# Changes to a minibinder for a Streptomyces pyridoxamine 5'-phosphate oxidase family protein

Target, a pyridoxamine 5'-phosphate oxidase family protein from Streptomyces: MSQNDAFRSLDRQECLRLLSKVAVGRVVYTRQALPAVLPINFSLDTDASVLLCTSPDSDLVRAIDGVVVAFEADEFDAATRSGWSVVVTGRATVVTEPAEHERLSQDGPMSWMPLQEAVYVRIESEMVTGRELNGARARGNP

Starting binder: SEEEKEEIIKILEEIAENIEKILKELMELLKKVVKEQQEVDEETGDEDADMILHDMQEDLIAIILQLSQAQHEIKKLIEYLRNQ

Every structure and outcome here comes from computation, and none from measurement.

## Trial 1: D50L and L65K

D50L with L65K, compared with the parent sequence (the best design so far), is predicted to reduce affinity greatly. Binder D50 had formed a salt bridge with target R131, while L65 lay against target V68 and V69. The variant has no reliable placement, perhaps because it removes an ion pair and puts a charge on a nonpolar patch.

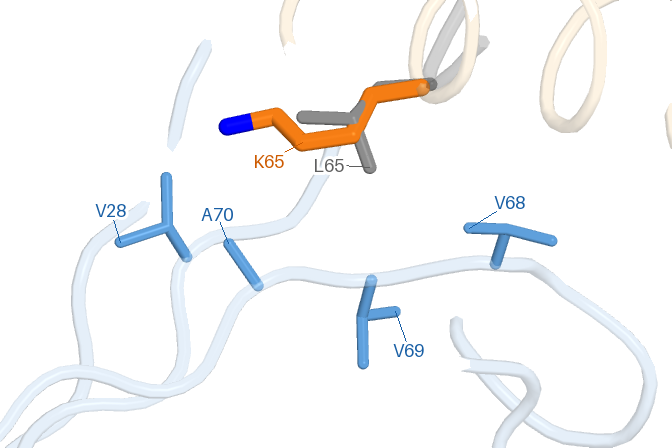
L65K beside target V68 and V69, with the old side chain gray, the new one orange and target residues blue. Dashes in these pictures mark polar contacts in a single prediction; the text follows the consensus of the predictions, so the two can differ.

## Trial 2: H72K and L77M

Should H72K and L77M be adopted, the target is expected to be held about equally tightly. Lysine keeps the histidine's contact with target V67 and adds hydrogen bonds to the backbone of R62 and D65, without evident benefit. Binder position 77 makes no lasting contact in either form. The parent sequence stays.

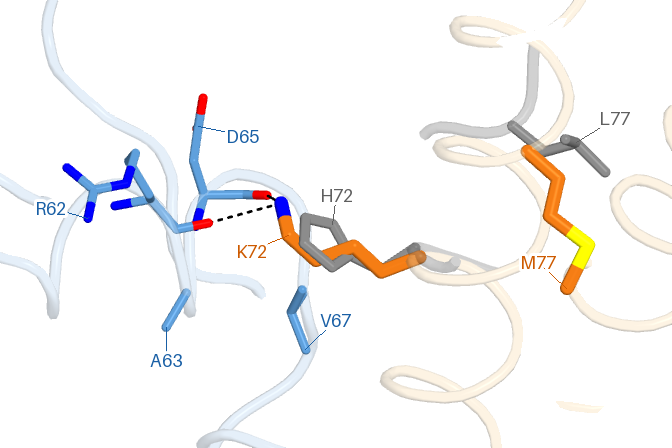
H72K and L77M, shown with target R62, D65 and V67.

## Trial 3: G45Q and E47N

Introduce G45Q and E47N and the prediction is no real shift in binding. Binder loop position 45 remains clear of the target, and position 47 gives up only a glancing contact with target N4. Neither change is kept.

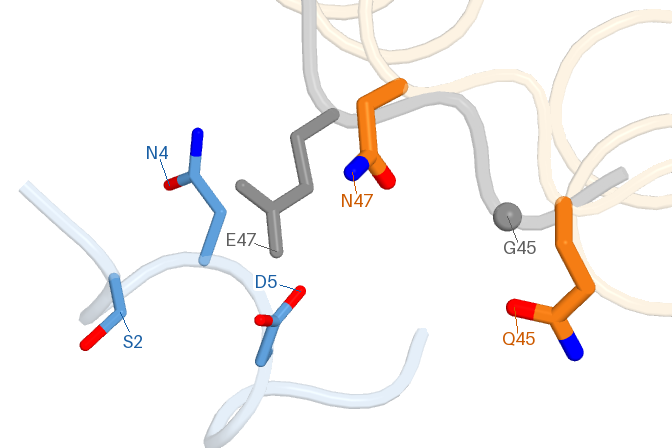
G45Q and E47N, shown with target S2, N4 and D5.

## Trial 4: M51E, L65V and Q69G

The modelled interface after M51E, L65V and Q69G is more stable. In the binder's second helix, V65 meets target Y29, V69 and A70, where leucine met V68 and V69. G69 only brushes target T30, on which glutamine had rested, and the previously uninvolved position 51 now grazes target N4 and R131.

Smaller side chains may let the helix settle against the target's strands, though no change is tested alone. All three enter the parent sequence.

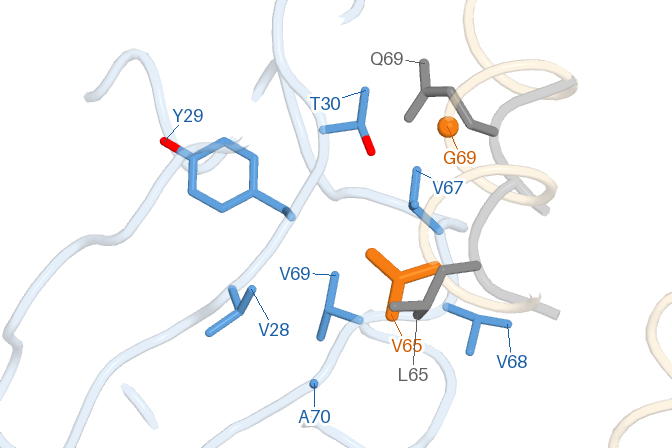
L65V and Q69G beside target Y29, T30, V69 and A70.

## Trial 5: M27Y, Q71R and H72Q

In the M27Y, Q71R and H72Q variant, the binder's predicted hold is much weaker. No dependable complex emerges. Binder M27 had rested on target E126 and M127, Q71 had grazed R91, and H72 had hydrogen-bonded to the backbone of R62 and A63. A rigid ring may fit poorly at 27, and arginine at 71 could repel target R91.

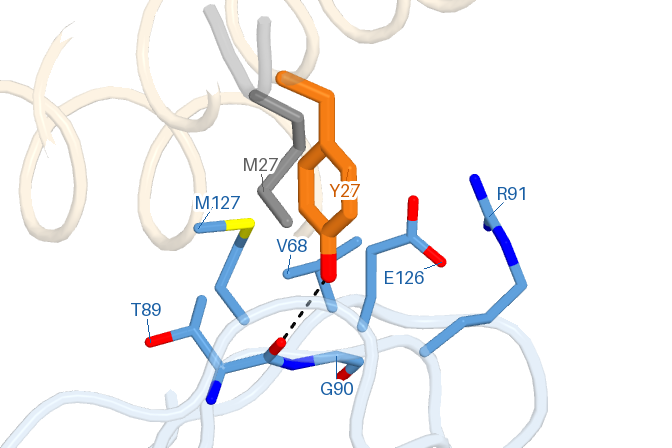
M27Y beside target T89, E126 and M127.

## Trial 6: M27N and E47Q

With M27N and E47Q, the binder appears in the model to bind far less tightly, and its position is uncertain. Binder E47 had engaged target S2, N4 and D5, which a similarly shaped glutamine might still do. Replacing methionine's long nonpolar chain beside target M127 with a short amide is the likelier cause.

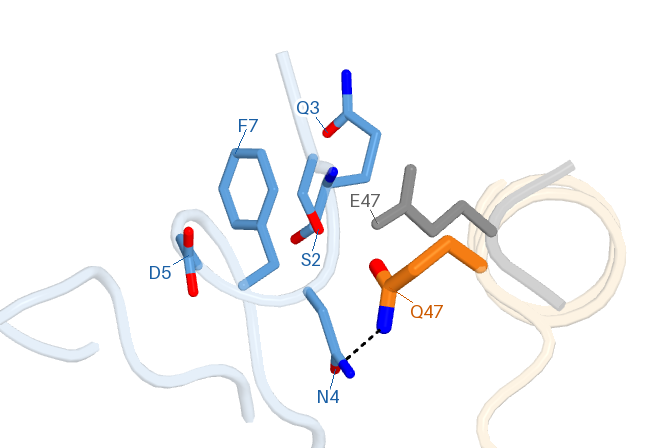
E47Q beside target S2, N4 and D5.

## Trial 7: D41E and Q57I

D41E with Q57I is predicted to enhance affinity over the parent sequence. Binder position 41 trades a hydrogen bond to target S9 for contact with R8. I57 sits against target T129, which glutamine only skimmed, and binder V34 also reaches that threonine. Covering its methyl group with nonpolar side chains may help. Both changes are carried forward.

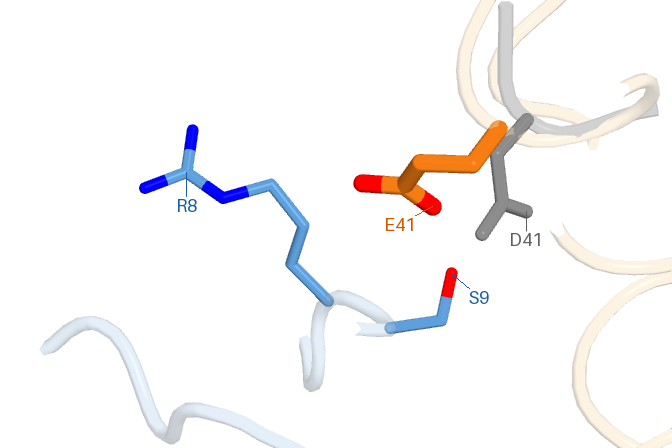
D41E beside target R8 and S9.

## Trial 8: Q38H and V65I

Should Q38H and V65I be adopted, the predicted grip on the target will stay about the same. Binder H38 turns slight contacts with target L10 and D11 into firmer ones and hydrogen-bonds to S9. I65 keeps target V69 and A70 but exchanges Y29 for V28, suggesting room for either branched side chain. The parent sequence is retained.

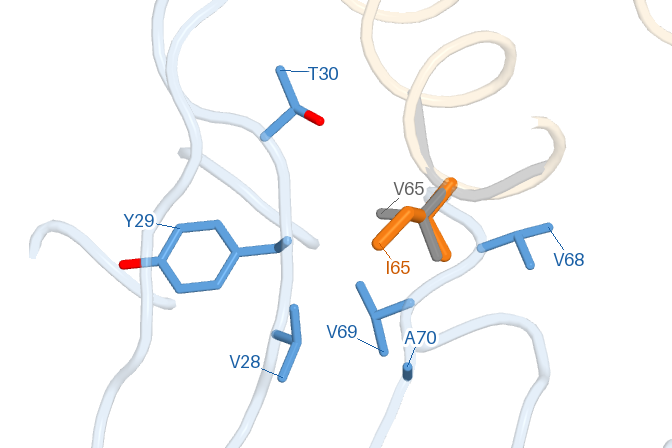
V65I among target V28, Y29, V69 and A70.

## Trial 9: V34A and Q66G

Introduce V34A and Q66G and computed binding improves. Binder A34 still touches target M127 but loses T129, while position 66 skims target T30 before and after. Binder M27 also loses target M127. These contacts do not explain the gain, and both changes join the parent sequence.

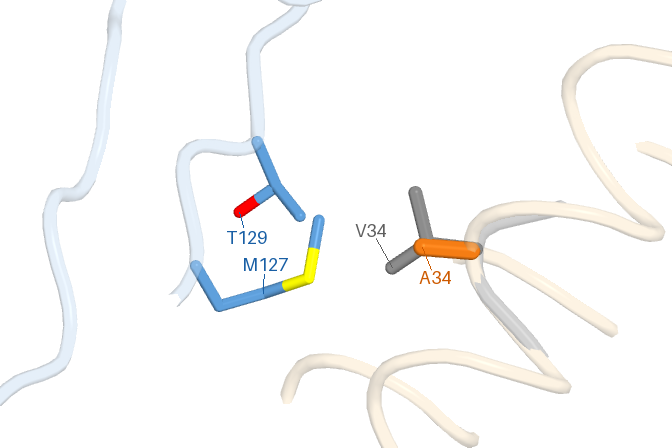
V34A beside target M127 and T129.

## Trial 10: M27A and G69P

The interface after M27A and G69P is predicted to be far less stable, with no trustworthy arrangement of the chains. Alanine probably cannot reach target T89 and E126 as binder M27 did. Proline at 69, near target T30 and V67, lacks the backbone NH that a helix uses and may distort it. Either could account for the loss.

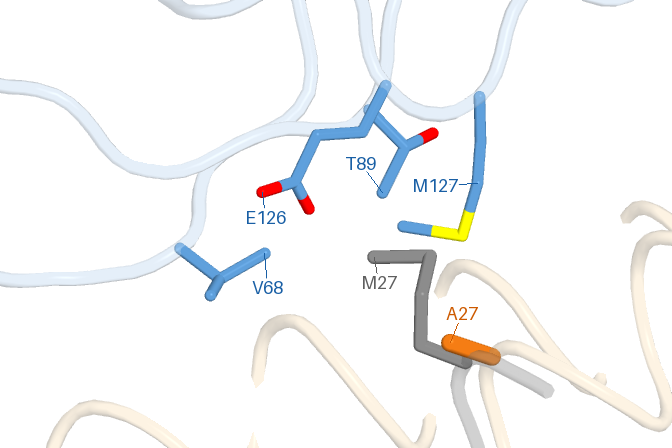
M27A beside target T89, E126 and M127.

## Trial 11: D50S and H72K

In the D50S and H72K variant, the binder's computed hold is stronger. S50 gives up the salt bridge to target R131. K72 stays on target V67, leaves A63 and moves its backbone hydrogen bond from R62 to D65. Elsewhere, binder E41 gains hydrogen bonds to target S9.

The bridge from position 50 is evidently dispensable, perhaps because binder E51 pairs with R131 in this variant. H72K brought no gain alongside L77M, but the parent sequence differed then, so credit remains unassigned. Both changes are kept.

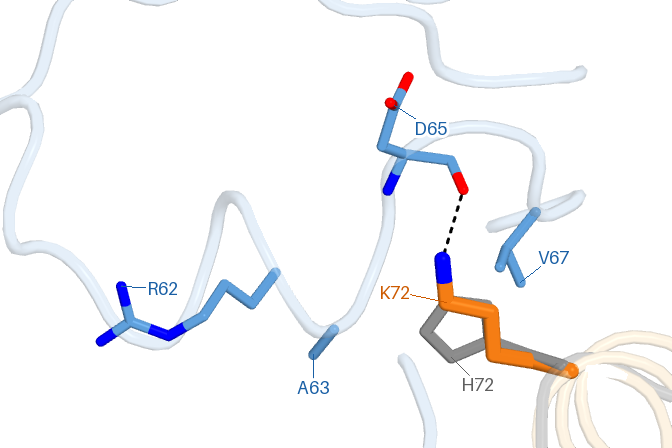
H72K beside target R62, D65 and V67.

## Trial 12: E20Q and S68R

With E20Q and S68R, predicted binding is far weaker, and the binder finds no convincing position. Neutral glutamine cannot keep the salt bridge from binder E20 to target R91. Binder S68 had nestled against target V68 and hydrogen-bonded to its backbone, a close approach that may leave no space for arginine.

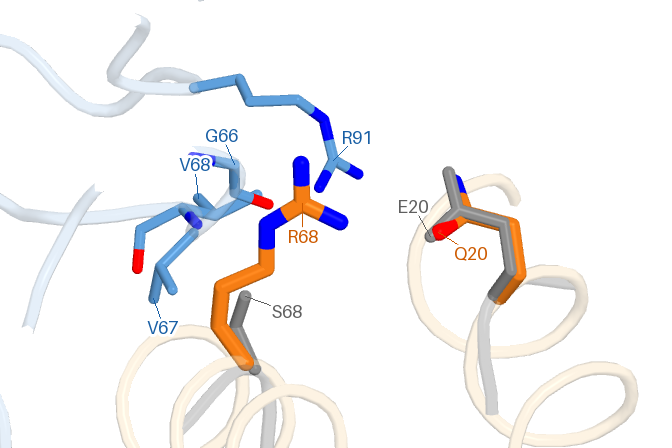
S68R and E20Q laid onto the earlier design's pose, with target V68 and R91.

## Trial 13: E41R, I61V and V65T

E41R, I61V and V65T together are predicted to reduce affinity sharply. Binder R41 keeps a backbone hydrogen bond to target S9 and pairs with E14, but brings a positive charge near R8. V61 loses isoleucine's contact with target V87 and merely grazes A70 and T89, while polar T65 loses target Y29. Repulsion and poorer nonpolar packing may outweigh the new salt bridge.

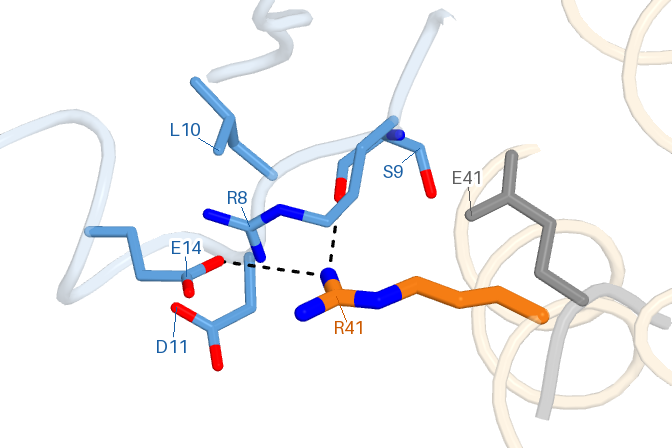
E41R beside target R8, S9 and E14.

## Trial 14: I61N and S68V

Should I61N and S68V be adopted, the target is expected to be held much more weakly. The complex cannot be placed reliably. Asparagine puts a polar group where binder I61 covered target V87, and valine lacks the hydroxyl that suits binder S68 to the backbone of target V68.

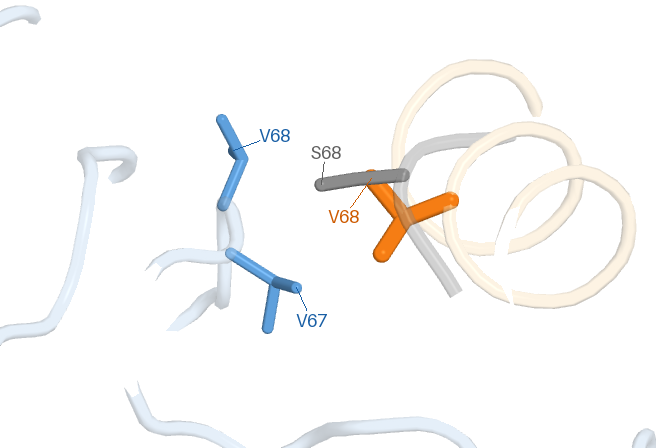
S68V beside target V67 and V68.

## Trial 15: L30E, Q37F and E73K

Introduce L30E, Q37F and E73K and modelled binding declines steeply. Binder E30 keeps leucine's contact with target M127 but loses T89, and binder I61 comes off target V87. Position 37 still lies on target S9, and 73 remains marginal near target Q32. A carboxylate in a largely nonpolar contact is the most plausible culprit.

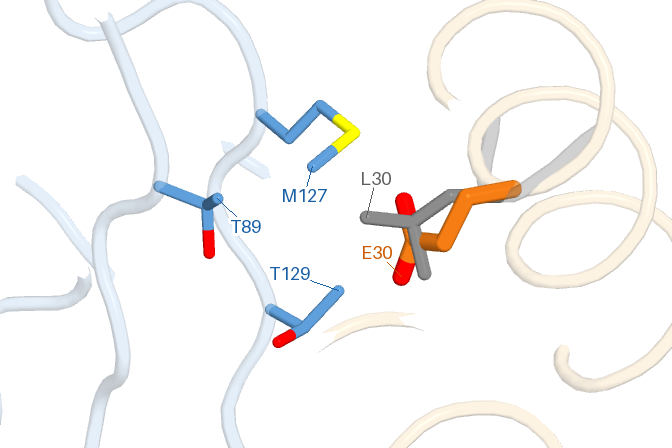
L30E beside target T89, M127 and T129.

## Trial 16: E47K, E51L and G69K

The predicted interface after E47K, E51L and G69K is less stable. Binder L51 touches target N4 but forfeits the salt bridge to R131, and position 47 shifts its backbone hydrogen bond from target N4 to F7.

K69 adds hydrogen bonds to the backbone of target T30 and A63, yet binder M27, I61 and V65 lose target T89, V87 and Y29, respectively. Bulk at 69 may prop the helices away from the surface.

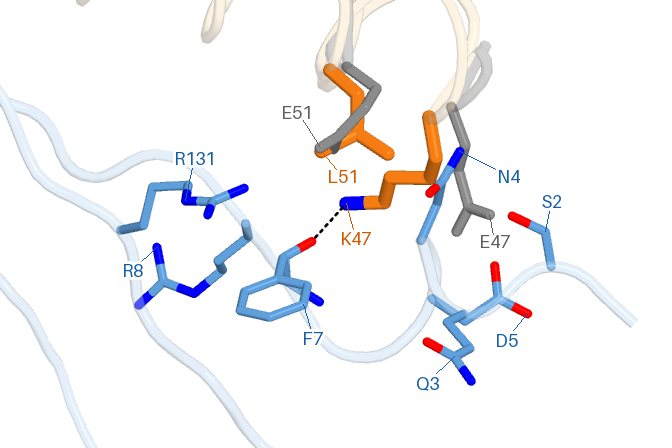
E47K and E51L, shown with target N4, F7 and R131.

## Trial 17: E6K, H54F and G69Q

In the E6K, H54F and G69Q variant, the binder's modelled hold is weaker. Binder position 6 stays outside the interface. F54 lies against target R131 but cannot reproduce histidine's hydrogen bond. Q69 rests on target T30, and binder M27 and I61 again lose target T89 and V87, consistent with crowding at 69.

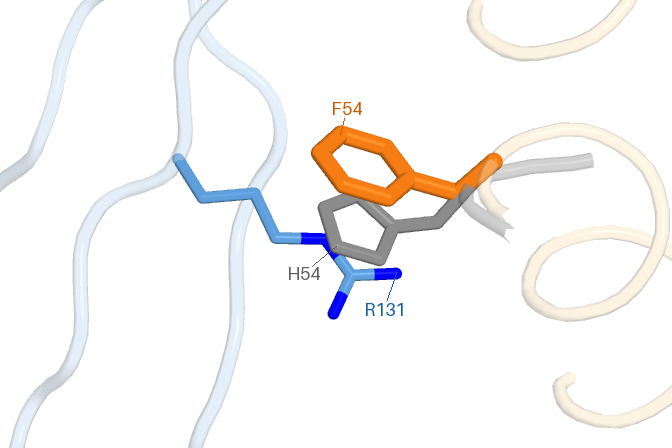
H54F beside target R131.

## Trial 18: M27Q and L30I

With M27Q and L30I, the binder is predicted to bind much less tightly. Both new side chains touch target M127, but both lose T89, and Q27 also leaves E126. Binder Q38 loses its hydrogen bond to the backbone of target L10. Since isoleucine is as nonpolar as leucine, shape may matter here as well as polarity.

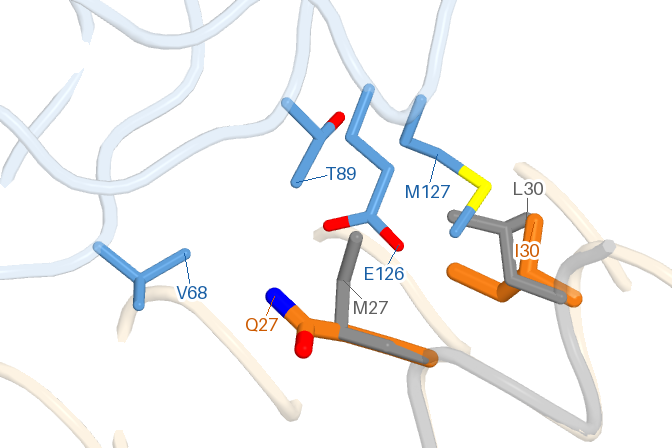
M27Q and L30I beside target T89, E126 and M127.

## Trial 19: E47Y and S68I

E47Y with S68I is predicted to reduce affinity greatly, leaving no credible bound arrangement. Binder E47 had touched target N4 and hydrogen-bonded to its backbone. Isoleucine at 68, like valine and arginine before it, is larger than serine and lacks its hydroxyl, so it probably fits poorly against target V68. Tyrosine may also contribute.

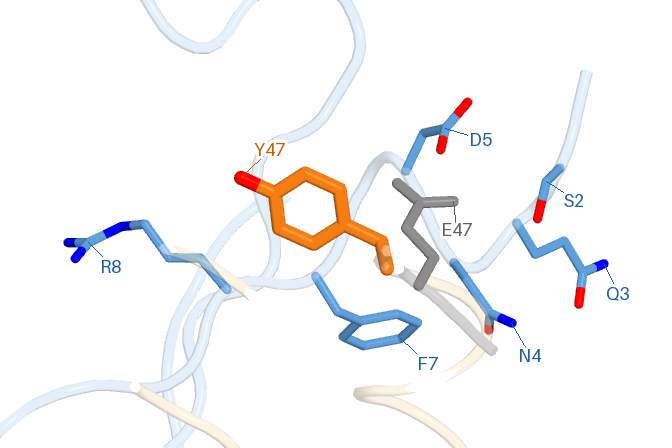
E47Y beside target N4, D5 and F7.

## What this target wants from a binder

The best design comes from trial 11 and is predicted to bind far better than the start. It carries V34A, D41E, D50S, M51E, Q57I, L65V, Q66G, Q69G and H72K.

Final binder: SEEEKEEIIKILEEIAENIEKILKELMELLKKVAKEQQEVEEETGDEDASEILHDMIEDLIAIIVGLSGAQKEIKKLIEYLRNQ

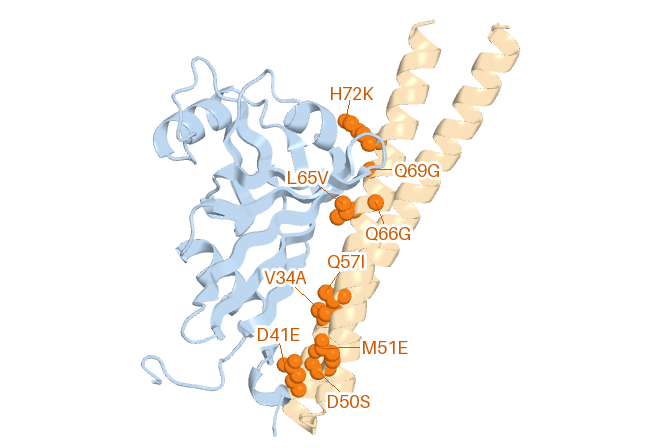
The final complex, with the target pale blue, the binder pale orange and side chains that differ from the start as orange spheres.

The predictions favor nonpolar side chains across the target's strands: binder M27 and L30 on T89, I57 on T129, I61 on V87, I64 on V68, and valine or isoleucine at 65 on V69 and A70. They also favor small residues along the second helix, with serine at 68 bonding to the backbone of target V68 and glycines at 66 and 69 near target T30.

Around this core, the preferred design pairs binder E20 with target R91, and binder E51 and H54 with target R131. Binder E41 hydrogen-bonds to target S9, and K72 to the backbone of target D65.

The predictions argue against replacing binder M27 or S68, placing polar or charged groups at 30, 61 or 65, enlarging 69, or bringing positive charge near the target's arginines. Because every trial combines changes, these preferences are inferences, best supported at 27 and 68, where every variant with a replacement fares much worse.